# Side-chain swaps in a minibinder against a DUF732 protein

The target was the DUF732 domain-containing protein from Mycolicibacterium rhodesiae.

Target sequence: MVALVAVTAAGTAHADVDPTSYYDDLRSWGDFQVDASNENYFLSLASIVCNMENAGISGSDIGDYIARRESLTNRQGSRIQLSASIYICTQLHPNLLAPGH

Starting binder sequence: MLSKEEIEKLRSLIIRALKKMGVSERLARHHAKGIVKHAKKAKTYKEGLKVVRWFLGAYVNTPGELPNPTYEEAIRALDEEIKKAQ

In silico complex, binder last:
């Protein structure tokens, strides 16, 4: 599990971490304006997502947490969670493969 | 390691499931490419399907571009595939 490392290395261009696609995916939902002034903010959210993923928390619960923390709609929180999990988080925690997640 | 054939089965399955959930074909293909990068790291096809299951579960809160997703039907079909897989 290396989710924290993936976020902290975003500027280093590790092979599995793709911040450009993350920002593009965020834009594609239509909910977010992502530009140079707030890229670090969205990366910090991705770091939270990856840390919670490493702790075995379900994607939907992560999205709900982001929504409450950032005062966003649940849809918006889930969209951040999905984009981060797909493009920034490098590995899923083994507990996520258990039934019931 | 998953075979090329198994990886393509995962990709096709993800796209079909996302489209059932109301995700456009274009976005379903984009997300499937990314999700497959994670799922193909699994040791077995069944484990790969469980990784897919984790990603697709999050779409309950993030309906696709269409208003009428059949999320529960798509998840049920995926759970059946997991039960059948090795």
């Amino acid at each position: 599990m290396v989710a924290l490392v993936a976020v902290t290395a975003a500027g280093t261009a590790h092979a599995d971490v793709d911040p450009t696609s993350y920002y593009d995916d965020l834009r594609s939902w239509g909910d977010f304006q992502v530009d140079a002034s707030n890229e670090n903010y969205f990366l910090s959210l991705a770091s939270i997502v990856c840390n919670m993923e490493n702790a075995g928390i379900s994607g939907s619960d992560i999205g709900d947490y982001i929504a409450r923390r950032e005062s966003l709609t649940n849809r918006q929180g889930s969209r951040i969670q999905l984009s981060a999990s797909i493009y920034i988080c490098t590995q899923l925690h083994p507990n996520l493969l258990a039934p019931g997640h | 390691m998953l075979s090329k054939e198994e990886i393509e089965k995962l990709r096709s399955l993800i796209i079909r499931a996302l489209k059932k959930m109301g995700v456009s074909e274009r976005l379903a293909r984009h997300h499937a490419k990314g999700i497959v990068k994670h799922a193909k790291k699994a040791k077995t096809y069944k484990e790969g399907l469980k990784v897919v299951r984790w990603f697709l579960g999050a779409y309950v809160n993030t309906p696709g571009e269409l208003p009428n997703p059949t999320y529960e039907e798509a998840i049920r079909a995926l759970d059946e595939e997991i039960k059948k897989a090795q």

All structures and outcomes described here were computed, so they are plausible predictions that no measurement has verified.

## Round 1: H38R and K50L

The binder's H38, in helix 2, hydrogen-bonded to the target backbone at S85 and I86, while K50, in helix 3, rested against target L97. Swapping in H38R and K50L ranked lower, leaving the starting design as the baseline.

R38 formed a salt bridge with target E53 and bonded to the backbone at S85, C89 and Q91, but no longer at I86. L50 still met target L97. Binder A58 and N61 each lost a contact, suggesting that the new arrangement disturbed helix 3.

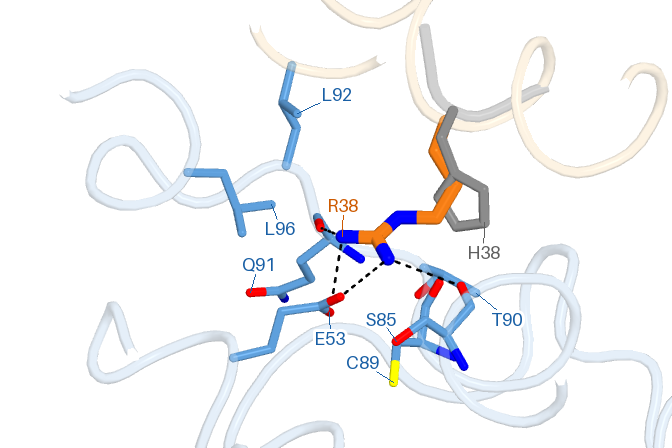
H38R is shown with the old side chain in gray, the new one in orange, and target residues including E53, S85, C89 and Q91 in blue. Only one of the repeated predictions is pictured each time, with dashes for its possible hydrogen bonds; the discussion ignores those that don't recur across predictions.

## Round 2: H31Q and T62F

H31Q replaced a helix 2 histidine that hydrogen-bonded to target D25 and lay against D25, W29 and I86. T62F replaced a helix 3 threonine nestled among target W29, S78, R79 and L82. The pair was predicted to weaken binding greatly.

Q31 preserved most of the histidine's contacts, whereas F62 only grazed target R75. The ring was probably too large for the threonine's niche, although neither swap was tested alone.

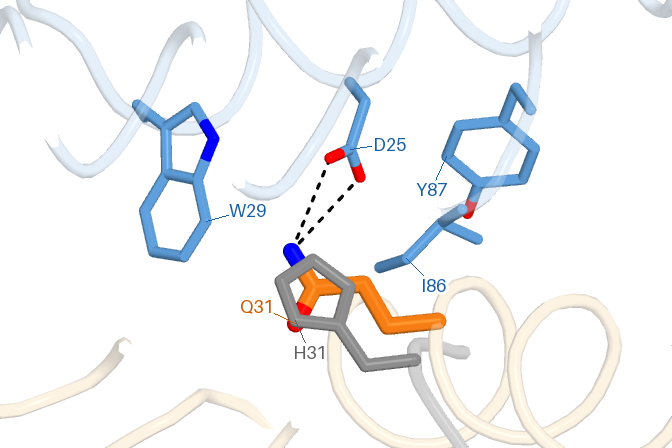
H31Q is shown with target D25, W29, I86 and Y87.

## Round 3: T62V and G64D

T62V changed the same threonine, and G64D changed a nearby loop glycine that brushed target R79. This design ranked higher and became the baseline.

V62 retained the threonine's packing and added a hydrogen bond from its backbone to target R79. D64 formed a salt bridge with that arginine, and its backbone bonded to target R75. Valine offers threonine's shape without the hydroxyl, and aspartate complements the arginines, so either swap could have helped.

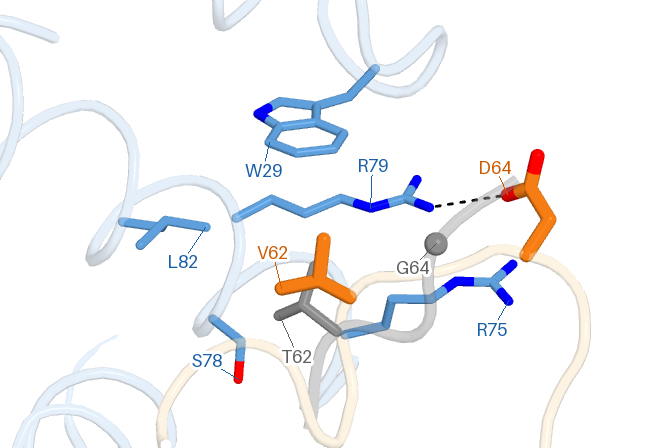
T62V and G64D are shown with target W29, R75, S78, R79 and L82.

## Round 4: R53L and Y59R

In binder helix 3, R53 had no lasting contact with the target, and Y59 leaned on target L82. With R53L and Y59R, the design ranked far lower than the baseline.

The binder could not be placed reliably, so no new contacts could be assigned. One possible cause was the charge introduced beside the target's nonpolar L82.

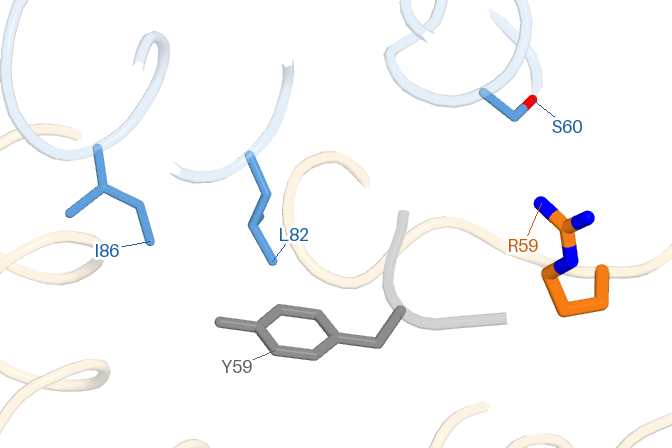
Y59R is overlaid on the baseline's pose, with target S60, L82 and I86.

## Round 5: G34E and V62D

G34E added a side chain where helix 2 skimmed target I86, and V62D replaced the valine lying among target W29, S78, R79 and L82. Together they were predicted to weaken binding sharply.

No dependable bound arrangement emerged. Both swaps put carboxylates near hydrophobic surface, where shedding water would probably be costly.

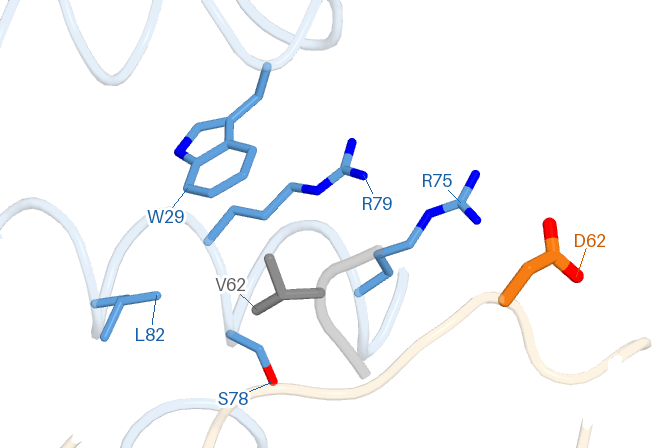
V62D is overlaid on the baseline's pose, with target W29, R75, S78, R79 and L82.

## Round 6: P63L and P69K

The binder's loop residue P63 lightly touched target R75 and R79, while P69, in helix 4, had no regular partner. P63L and P69K were predicted to strengthen binding, and both were carried forward.

L63 only brushed target W29, R75 and R79, and K69 made no stable contact. The backbone of binder H30 gained a hydrogen bond to target Y87, but binder L27 and W54 lost some packing. These contacts did not clearly explain the gain.

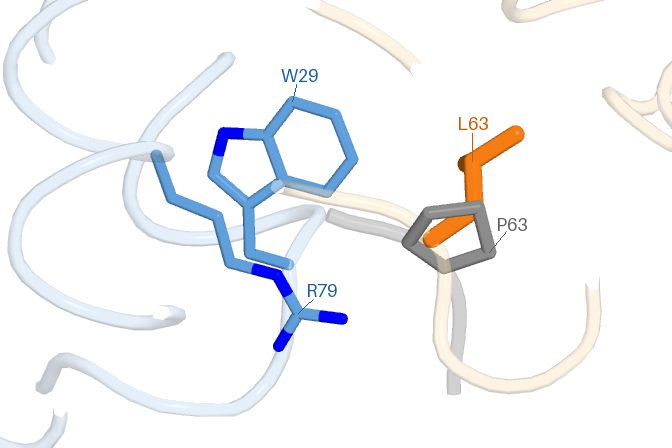
P63L is shown with target W29 and R79.

## Round 7: I35L and Y59V

I35L altered a helix 2 residue seated against target I86, and Y59V altered the tyrosine on target L82. The variant ranked far lower.

L35 made only glancing contact with target I86, V59 had no steady partner, and binder H31 stopped packing against target D25. Both replacements were hydrophobic, which suggested that shape and reach also mattered here.

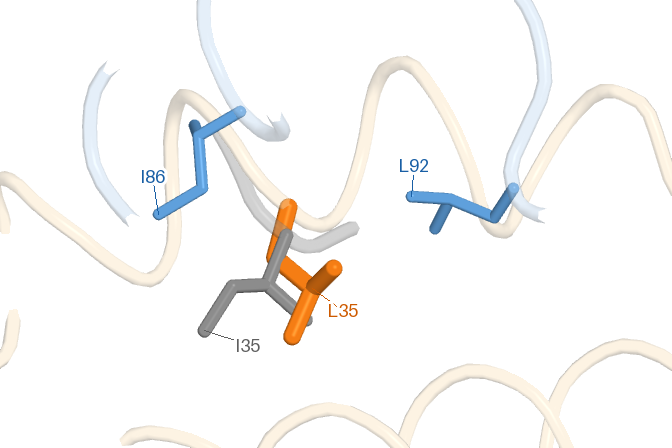
I35L is shown with target I86 and L92.

## Round 8: V51L, F55Y and N61L

Along binder helix 3, V51 contacted target L97, F55 covered target S85 and I86, and N61 grazed target S60, R75 and S78. Combining V51L, F55Y and N61L was predicted to weaken binding.

Y55 added hydrogen bonding to target S85 and packing against L82, and L61 settled on target S60. However, L51 disengaged, and binder W54 lost target E53 and S85. The lost packing may have outweighed the additions.

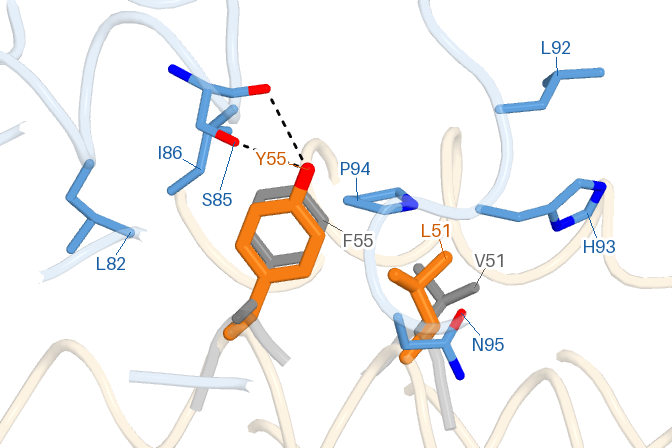
F55Y and V51L are shown with target residues including L82, S85, I86 and L92.

## Round 9: H30R, T44S and A58Q

The binder's H30, in helix 2, bonded through its backbone to target Y87. Its loop residue T44 had no steady contact, and A58, in helix 3, just reached target Q81 and L82. The design carrying H30R, T44S and A58Q ranked higher and became the baseline.

R30 formed a salt bridge with target D25 and a hydrogen bond to S28. Q58 packed against target L82, binder N61 bonded to target S60, and S44 stayed uninvolved. Charge pairing and fuller coverage of the leucine were both plausible contributors.

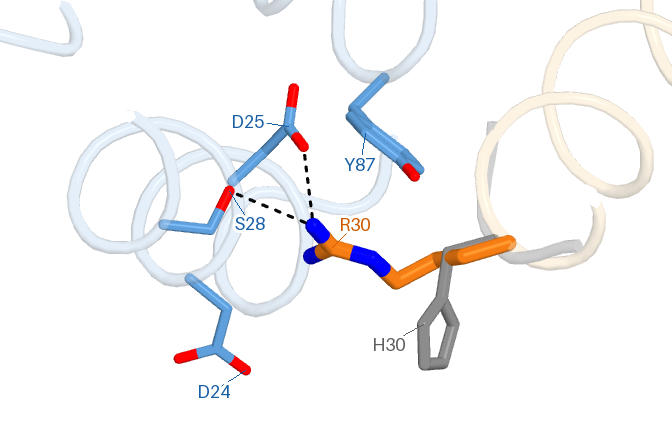
H30R is shown with target D24, D25, S28 and Y87.

## Round 10: F55T and N61D

F55T removed the ring over target S85 and I86, and N61D replaced the amide now bonded to target S60. Predicted binding weakened.

Both new residues made only marginal contact, and binder W54 came away from target S85. Threonine was probably too short to replace the ring, while aspartate lacks the amide's hydrogen-bond donor.

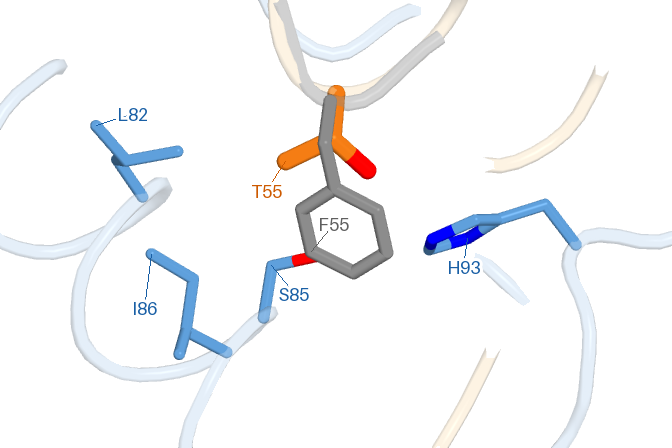
F55T is shown with target L82, S85, I86 and H93.

## Round 11: G34F and Y59L

The glycine near target I86 and the tyrosine on target L82 received the swaps G34F and Y59L. The result ranked below the baseline.

F34 reached target D18 and Y87, but binder H31 traded its hold on target D25 for Y87, and L59 made no lasting contact. The added ring may have displaced helix 2, and leucine, like valine earlier, failed to reproduce the tyrosine's packing.

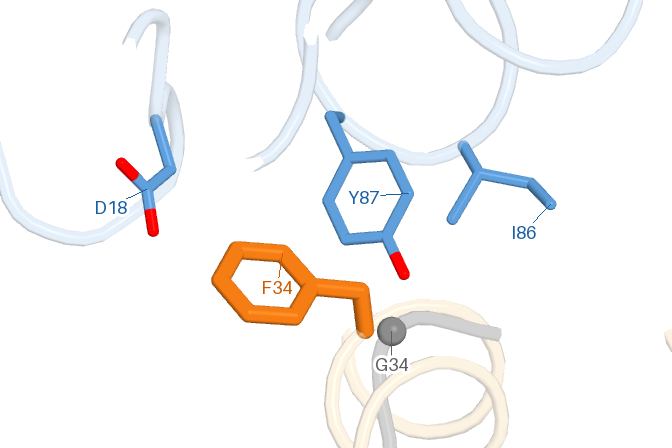
G34F is shown with target D18, I86 and Y87.

## Round 12: F55L and L63I

Binder F55 lay over target S85 and I86, and the backbone of binder L63 by now bonded to target R75. F55L with L63I was predicted to weaken binding.

I63 kept the backbone bond, but L55 only skimmed the target. Binder H31 and W54 lost packing against target I86 and S85, respectively, so the phenyl ring may also have supported its neighbours.

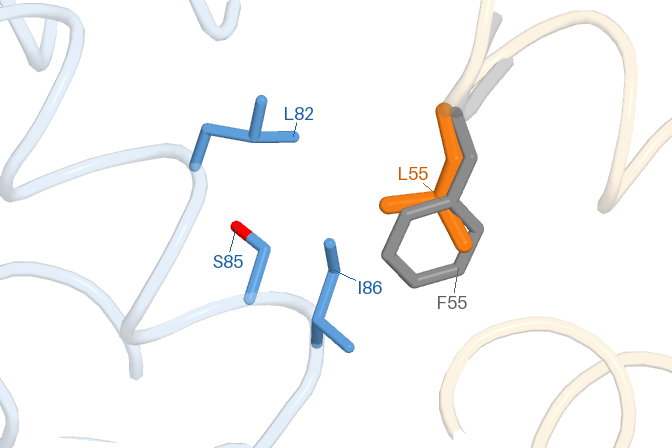
F55L is shown with target L82, S85 and I86.

## Round 13: H38Y and V62D

H38Y replaced the histidine bonded to the target backbone at S85 and I86, and V62D replaced the valine among target W29, S78, R79 and L82. This combination ranked far lower.

Y38 kept those bonds and also reached target C89 and L92. D62 formed a salt bridge with target R79 but gave up W29, S78 and L82. Binder D64 lost its own bridge to R79, and binder K41 its bridge to target D16. The new aspartate appeared to sacrifice packing while competing for an arginine that was already paired.

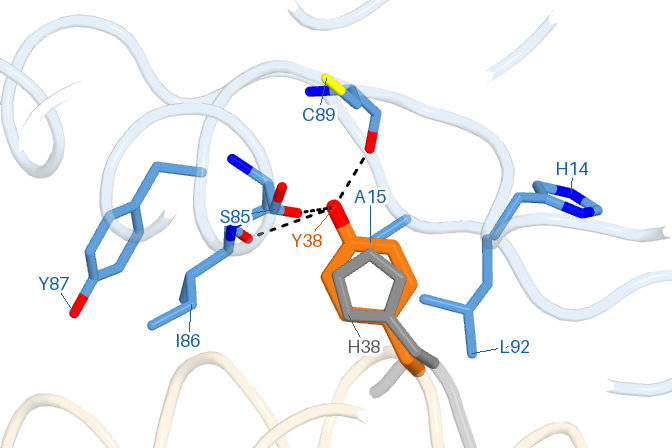
H38Y is shown with target residues including S85, I86, C89 and L92.

## Round 14: V62F and D64A

V62F enlarged the same valine, while D64A removed the loop carboxylate that paired with target R75 and R79. A large weakening of binding was predicted.

F62 packed against target W29, R79 and L82, but lost the S78 contact and the backbone bond to R79. A64 held no steady contact. Crowding and the missing salt bridges could both have contributed.

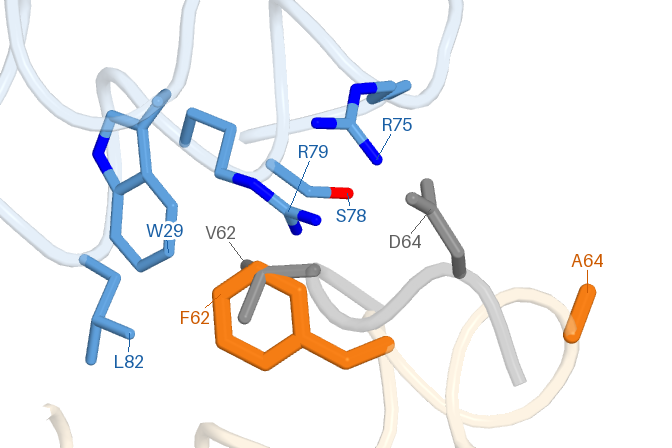
V62F and D64A are shown with target W29, R75, S78, R79 and L82.

## Round 15: R30Y, K41M and V62R

Binder R30 engaged target D25 and S28, and V62 filled the niche by target W29 and L82. K41, in helix 2, paired with target D16 and bonded to the T90 backbone. Introducing R30Y, K41M and V62R left the design ranked far lower.

Y30 lay against target S21, D25 and Y87, M41 disengaged, and R62 hydrogen-bonded to target G59, S78 and Q81 while losing W29. The new contacts apparently could not offset the lost salt bridges and a long, charged side chain in the niche.

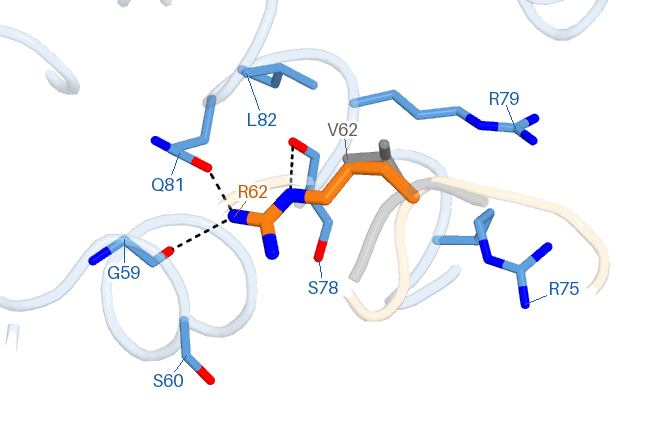
V62R is shown with target residues including G59, S78, R79, Q81 and L82.

## Round 16: V51F and D64Q

V51F changed the valine against target L97, and D64Q changed the aspartate bridging target R75 and R79. These swaps were predicted to weaken binding.

F51 shifted to target L92 and P94, and binder W54 lost target E53 and S85, as it had in round 8. Q64 touched target R75 but could not form salt bridges. Extra bulk near the tryptophan and the loss of charge were both likely costs.

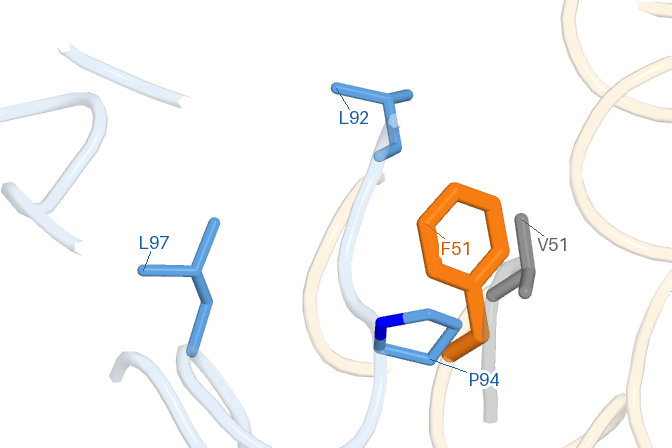
V51F is shown with target L92, P94 and L97.

## The final design and what the target favored

The best design came from round 9. It carried H30R, T44S, A58Q, T62V, P63L, G64D and P69K, ranked far higher than the start, and had a confidently predicted interface.

Final binder sequence: MLSKEEIEKLRSLIIRALKKMGVSERLARRHAKGIVKHAKKAKSYKEGLKVVRWFLGQYVNVLDELPNKTYEEAIRALDEEIKKAQ

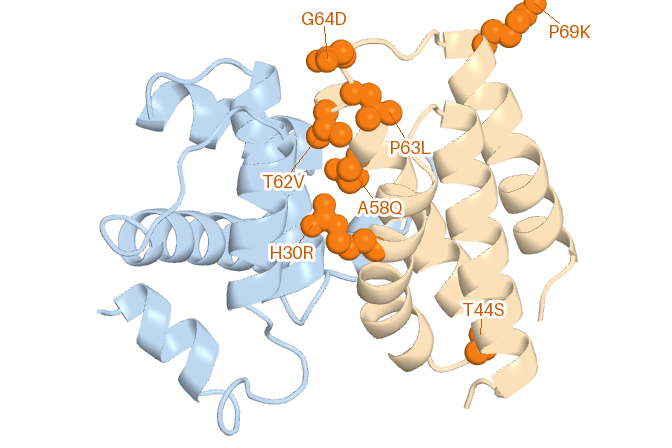
The final complex is shown with the target in pale blue, the binder in pale orange, and side chains that differ from the start as orange spheres.

The predictions favored a closely fitted hydrophobic centre. Binder I35 and F55 covered target I86, Y59 and Q58 covered target L82, and V51 and W54 met the target's leucine patch around L97. Position 62 did best with a small, branched, uncharged side chain, as in valine.

Around this centre, the predictions favored complementary polar groups: binder R30 and H31 at target D25, binder K41 at target D16, and an acidic residue at binder position 64 for target R75 and R79. Binder H38 bonded to the target backbone, and N61 to target S60.

Designs ranked lower when they carried bulk or charge at binder position 62, enlarged G34 or V51, neutralized D64, or replaced I35, H38, F55, Y59 or N61. Because swaps always came in groups, these preferences remained inferences. New contacts seldom improved predicted binding when they came at the expense of central packing or existing salt bridges.